A tyrosine on an exposed strand sits at the center of this binding site, offering its backbone for strand pairing and its ring for packing. The target is an archaeal alpha-galactosidase NEW3 domain-containing protein, possibly just one domain of it, and the binder is a 64-residue minibinder.

Target sequence: MGVLDGLLGKGEEAAAVPGLPFNISTSLRPVRLNARKESSLEVLVAVKNVTDSQIMVSVSAEVPPSLGFENLGITRIKEIRIGELPAKKEKTVSFSVSSSSQTPAGVYSILIVVSHHYRDYSHVQNYAKKTVEIRAV

Starting binder: DEIVVYDFEAMGKEKDPKKAVKEFLKKISKSEQRILYDIFRKGGASKEFNKLLMERLKELLAAQ

All structures and binding changes described here are computed predictions, and none is measured.

That tyrosine is target Y127. The binder's short strand pairs with the target strand carrying it, while the binder's third helix lies across the neighboring sheet, near target E62, I77 and L111. Each variant is made from, and compared with, the best design so far, called the baseline.

## Variant 1: positions 2 and 35

With E to A at position 2 and I to M at position 35, the binder is predicted to engage the target less strongly than the starting design, which remains the baseline.

Position 2 only grazes the target either way. M35 meets the same patch as I35, including target I77, L111 and V113, but binder S31 and R34 lose packing and D1 loses its salt bridge to target K130. Flexible methionine may seat the helix less well than branched isoleucine, though neither swap is tested alone.

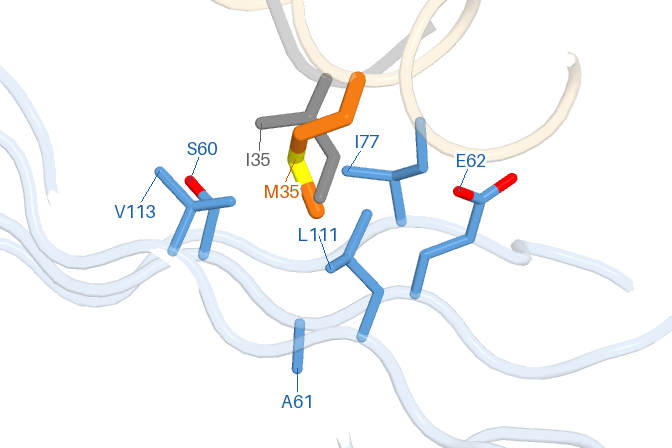
I to M at position 35, with the old side chain gray, the new one orange, and target residues including I77, L111 and V113 blue. Each close-up shows one of several predicted models, with close polar atoms joined by dashes; the text counts only contacts that most of the models share.

## Variant 2: positions 7 and 47

Put simply, D to Y at position 7 and K to I at position 47 make the modelled binder stick far less tightly. Both are discarded.

In the baseline, strand residue D7 brushes target Q125 and N126, and loop residue K47 brushes target Y118. The variant cannot be placed reliably on the target, and such faint contacts do not explain why.

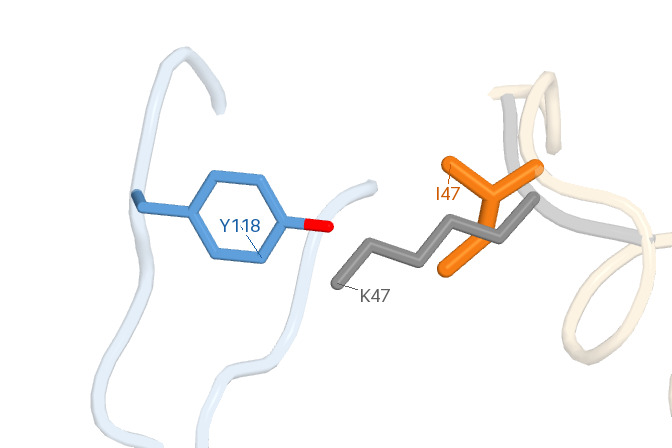
K to I at position 47 near target Y118, with the variant laid onto the baseline pose.

## Variant 3: positions 5 and 44

Swapping V to I at position 5 and G to P at position 44 gives a computed outcome that is positive for binding. Both enter the baseline.

On the strand, the larger I5 keeps valine's contact with target L20 and also reaches V17. P44 hardly meets the target but may stiffen its loop. Either effect could contribute.

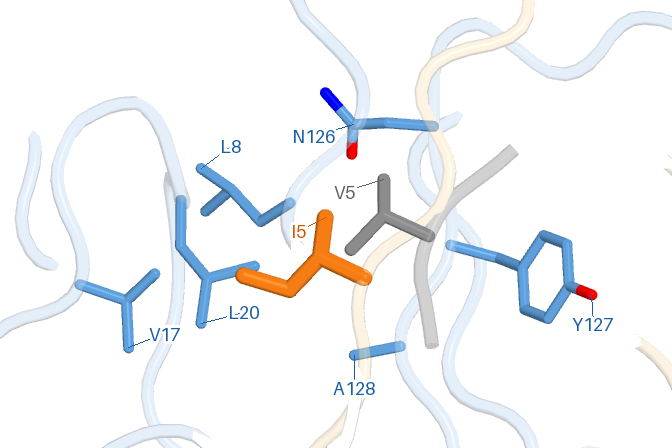
V to I at position 5, with target V17, L20 and A128.

## Variant 4: positions 4 and 8

With V to E at position 4 and F to L at position 8, predicted engagement improves, and both swaps carry forward.

E4 keeps the backbone hydrogen bond and packing with target K129 and adds a salt bridge to it, a plausible source of the gain. In the first helix, L8 packs against target V124 and Y127 as phenylalanine does, while neighboring E9 gains a hydrogen bond and packing with target Q125.

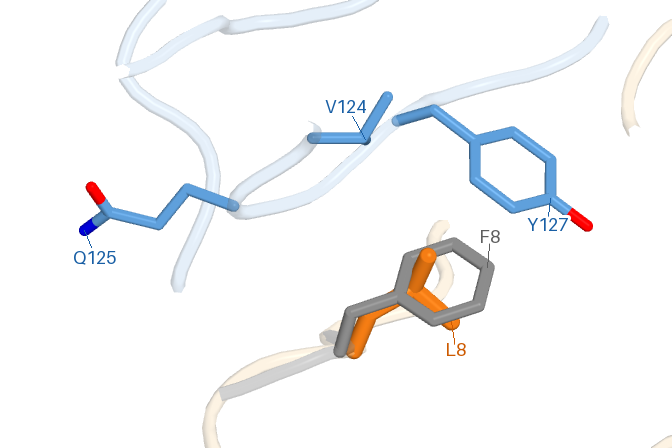
F to L at position 8, with target V124, Q125 and Y127.

## Variant 5: positions 24 and 32

For F to M at position 24 and E to R at position 32, predicted affinity declines sharply. The baseline stands.

F24, in the second helix, rests against target Y127. E32, in the third, hydrogen-bonds to that tyrosine and forms a salt bridge with target K129. The variant has no dependable bound arrangement. Arginine may be repelled by K129, and losing the aromatic ring may add to the cost.

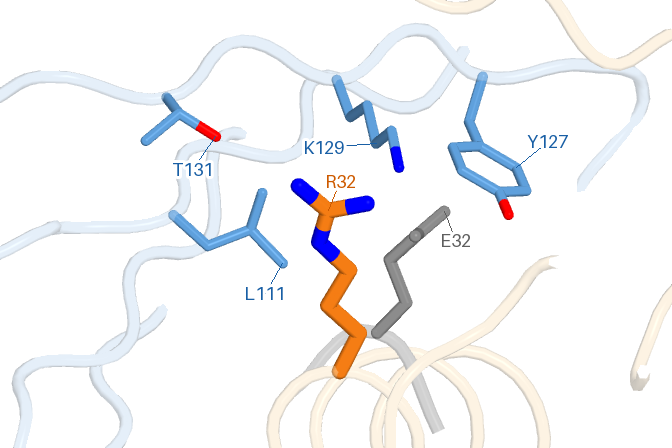
E to R at position 32, laid onto the baseline pose, with target L111, Y127 and K129.

## Variant 6: positions 4 and 42

Here is what E to K at position 4 and K to V at position 42 do: they greatly lower predicted affinity. Neither is kept.

The salt bridges to target K129 and E79 both vanish. V42, in the third helix, instead makes backbone hydrogen bonds with target S122 and V124, while binder L8 and E9 lose theirs with target Q125. The binder appears to shift, so its new contacts come at the expense of old ones.

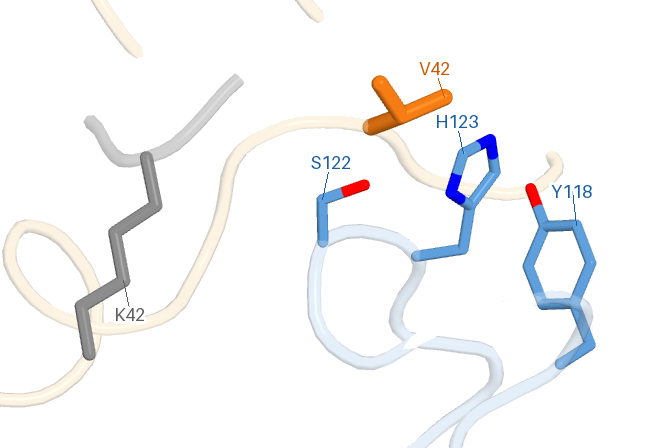
K to V at position 42, with the old binder laid onto the new pose beside target Y118, S122 and H123.

## Variant 7: positions 5 and 46

The variant with I to T at position 5 and S to E at position 46 is predicted to engage the target more strongly, and it becomes the baseline.

Threonine, branched like isoleucine and well suited to strands, still lies against target L20. In the loop, position 46 trades a hydrogen bond with target H123 for a salt bridge with R119. That charge pair may explain the gain, although the swaps are not separated.

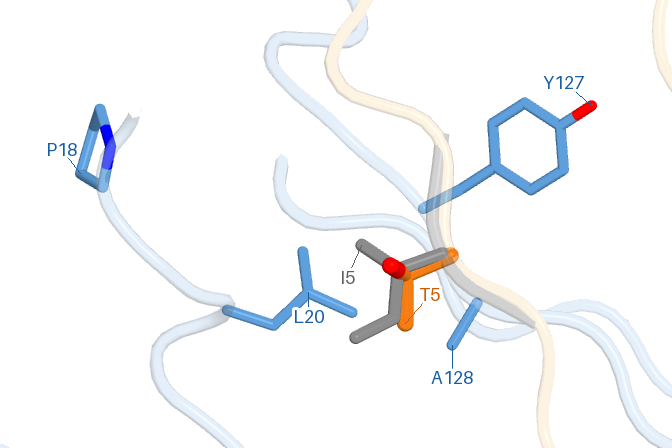
I to T at position 5, with target P18, L20 and A128.

## Variant 8: positions 38 and 39

In short, D to I at position 38 and I to R at position 39 make the modelled grip much weaker. Both are dropped.

Both sit in the third helix. I38 loses most of aspartate's contact with target I77. R39 leaves target S122 to pair with E79, while binder K42 loses its own bridge to that glutamate. The arginine seems to compete for a partner already taken, and packing by binder R34 and I35 also thins.

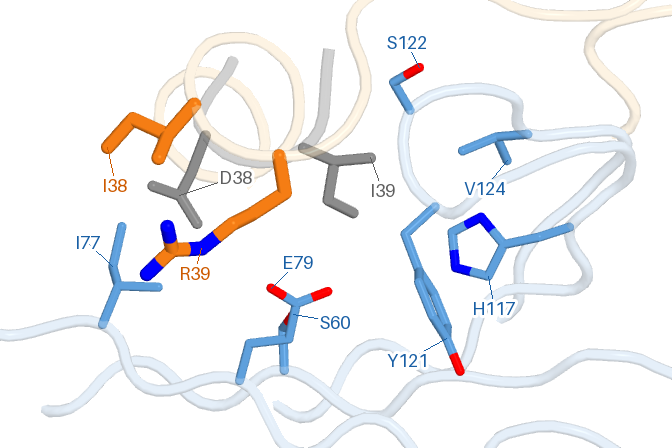
D to I at position 38 and I to R at position 39, with target I77, E79 and S122.

## Variant 9: positions 9 and 38

For E to A at position 9 and D to H at position 38, the computed outcome is negative for binding, leaving the baseline unchanged.

A9 retains the backbone bond and packing with target Q125, but a methyl group cannot supply glutamate's side-chain hydrogen bond. H38 still contacts target I77. The missing bond is the visible difference, though histidine may also carry a cost.

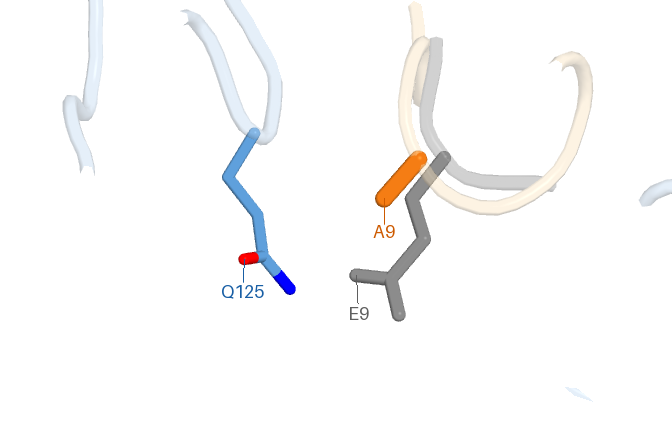
E to A at position 9, with target Q125.

## Variant 10: positions 6 and 8

With Y to G at position 6 and L to F at position 8, predicted engagement is reduced, so the variant is set aside.

G6 keeps the backbone bond to target Y127 but has no side chain to pack against it, and glycine generally destabilizes strands. F8 makes the same contacts as L8, although binder E9 loses packing with target Q125. Glycine is the likelier cause, but the return to phenylalanine may matter too.

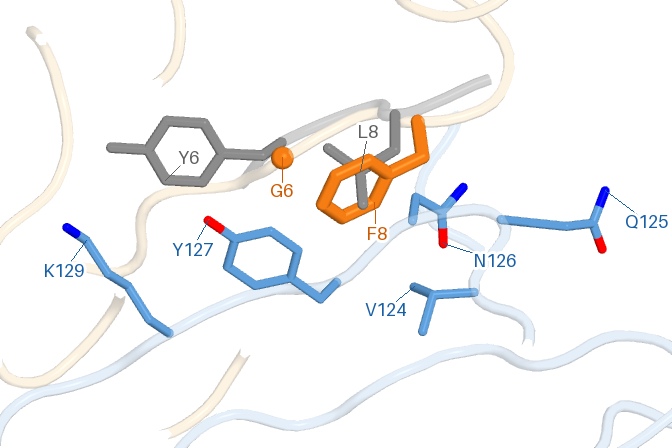
Y to G at position 6 and L to F at position 8, with target V124, Q125 and Y127.

## Variant 11: positions 22 and 42

For K to E at position 22 and K to R at position 42, predicted affinity holds about steady. The baseline is retained.

Position 22, in the second helix, has no lasting target contact in either form. R42 reproduces lysine's salt bridge to target E79 and its proximity to the like-charged R81, suggesting that either positive side chain serves.

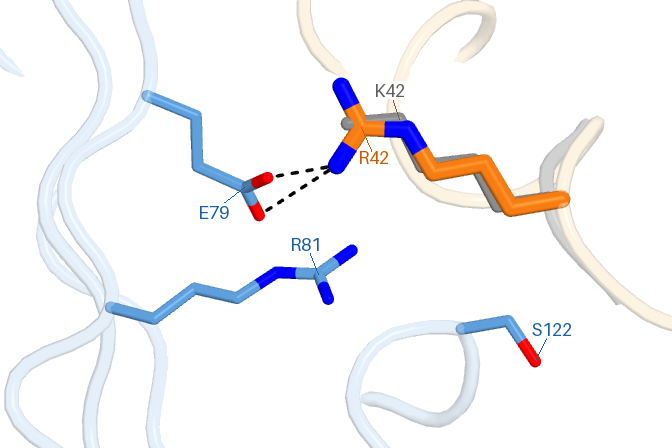
K to R at position 42, with target E79, R81 and S122.

## Variant 12: positions 40 and 46

Swapping F to L at position 40 and E to Q at position 46 lowers expected affinity steeply. Neither swap survives.

The smaller L40, in the third helix, only skims target V124, against which phenylalanine packs. Neutral Q46 hydrogen-bonds to target H123 and the backbone of S122 but gives up the salt bridge to R119. The new bonds apparently cannot offset the combined losses.

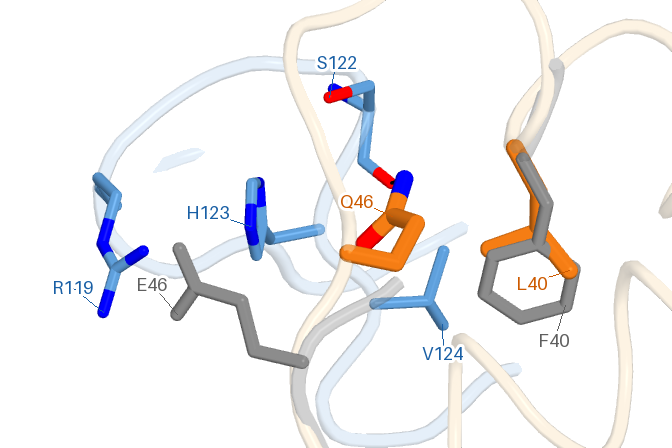
F to L at position 40 and E to Q at position 46, with target R119, S122, H123 and V124.

## Variant 13: positions 39 and 50

With I to S at position 39 and N to S at position 50, the binder is predicted to engage less strongly than the baseline, which stays.

S39 replaces packing against target S122 with a hydrogen bond to the backbone of Y121, and binder S31, E32 and R34 lose packing along the same helix. In the fourth helix, S50 loses a faint contact with target Y118. Isoleucine's bulk may help position the third helix, a reading that also fits variant 8.

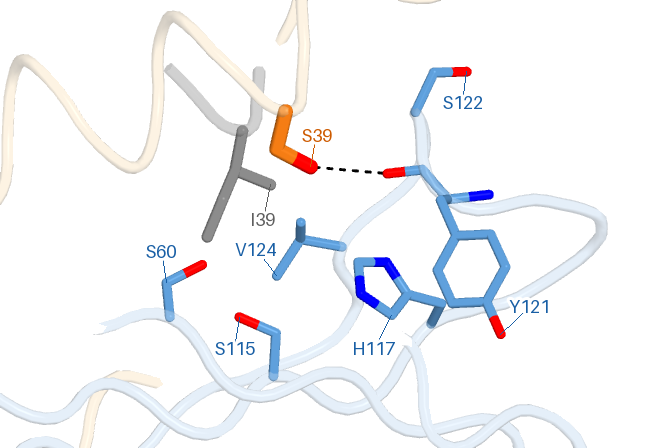
I to S at position 39, with target Y121, S122 and V124.

## Variant 14: positions 10 and 36

Put simply, A to I at position 10 and L to F at position 36 make the binder stick far less tightly in the prediction. Both are rejected.

Position 10, in the first helix, makes no stable target contact. F36 still meets target Y127, but binder S31 loses contact with target L111, and binder I35 with target A61. The larger ring may displace the third helix, although I10 could also disturb the binder's fold.

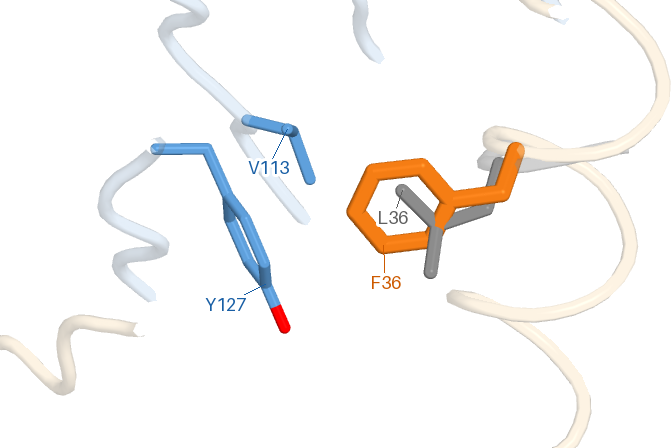
L to F at position 36, with target V113 and Y127.

## Variant 15: positions 2 and 27

For E to D at position 2 and K to R at position 27, the computed outcome is essentially flat, and neither swap is adopted.

Both preserve charge at the rim of the interface. Before and after, loop position 2 grazes target K129 and K130, and helix position 27 grazes K129, consistent with the lack of change.

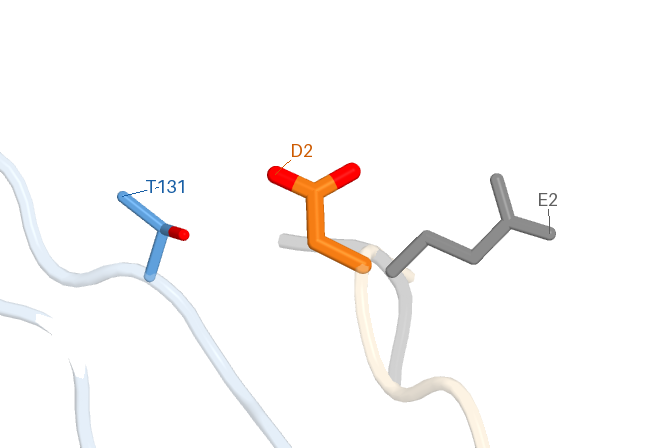
E to D at position 2, with target T131.

## Variant 16: positions 2 and 50

With E to N at position 2 and N to Y at position 50, predicted engagement improves, and both swaps are kept.

N2 remains as peripheral as glutamate. Where N50 only brushes target Y118, the longer Y50 reaches the backbone of target V124 and forms a hydrogen bond. That bond is the likelier explanation, though a contribution from N2 cannot be excluded.

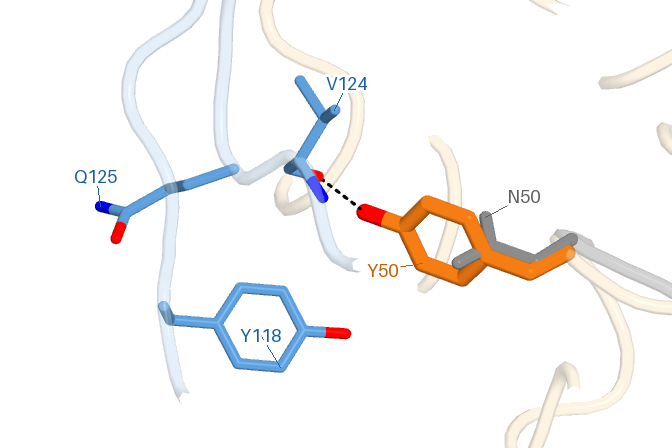
N to Y at position 50, with target Y118, V124 and Q125.

## What the target wants

Variant 16 is the best design overall, with a confidently modelled interface and far better predicted binding than the start. It carries N2, E4, T5, L8, P44, E46 and Y50.

Final binder: DNIETYDLEAMGKEKDPKKAVKEFLKKISKSEQRILYDIFRKGPAEKEFYKLLMERLKELLAAQ

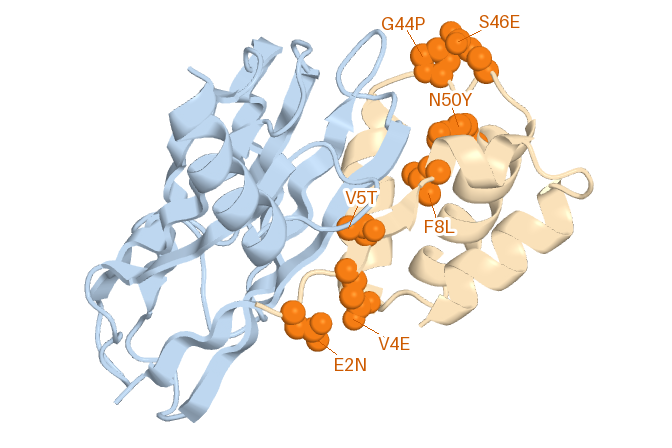
The final complex, with the target pale blue, the binder pale orange, and side chains that differ from the start as orange spheres.

Because the swaps come in pairs, preferences at single positions are inferences. The predictions favor backbone pairing from binder positions 4, 6, 8 and 9 to target K129, Y127 and Q125, with a branched residue at position 5 against target L20. Binder Y6, L8, F24 and L36 surround the central tyrosine with aromatic and aliphatic side chains. Along the third helix, the favored packing comes from isoleucines at 35 and 39 and phenylalanine at 40.

Around this core, the predictions favor matched charges: glutamates at 4 and 32 for target K129, glutamate at 46 for target R119, and lysine or arginine at 42 for target E79. Binder E9 and Y50 add hydrogen bonds to target Q125 and V124. The predictions disfavor reversing or removing those paired charges, putting glycine in the strand, enlarging L36, shrinking F40, or adding a rival for target E79 at position 39.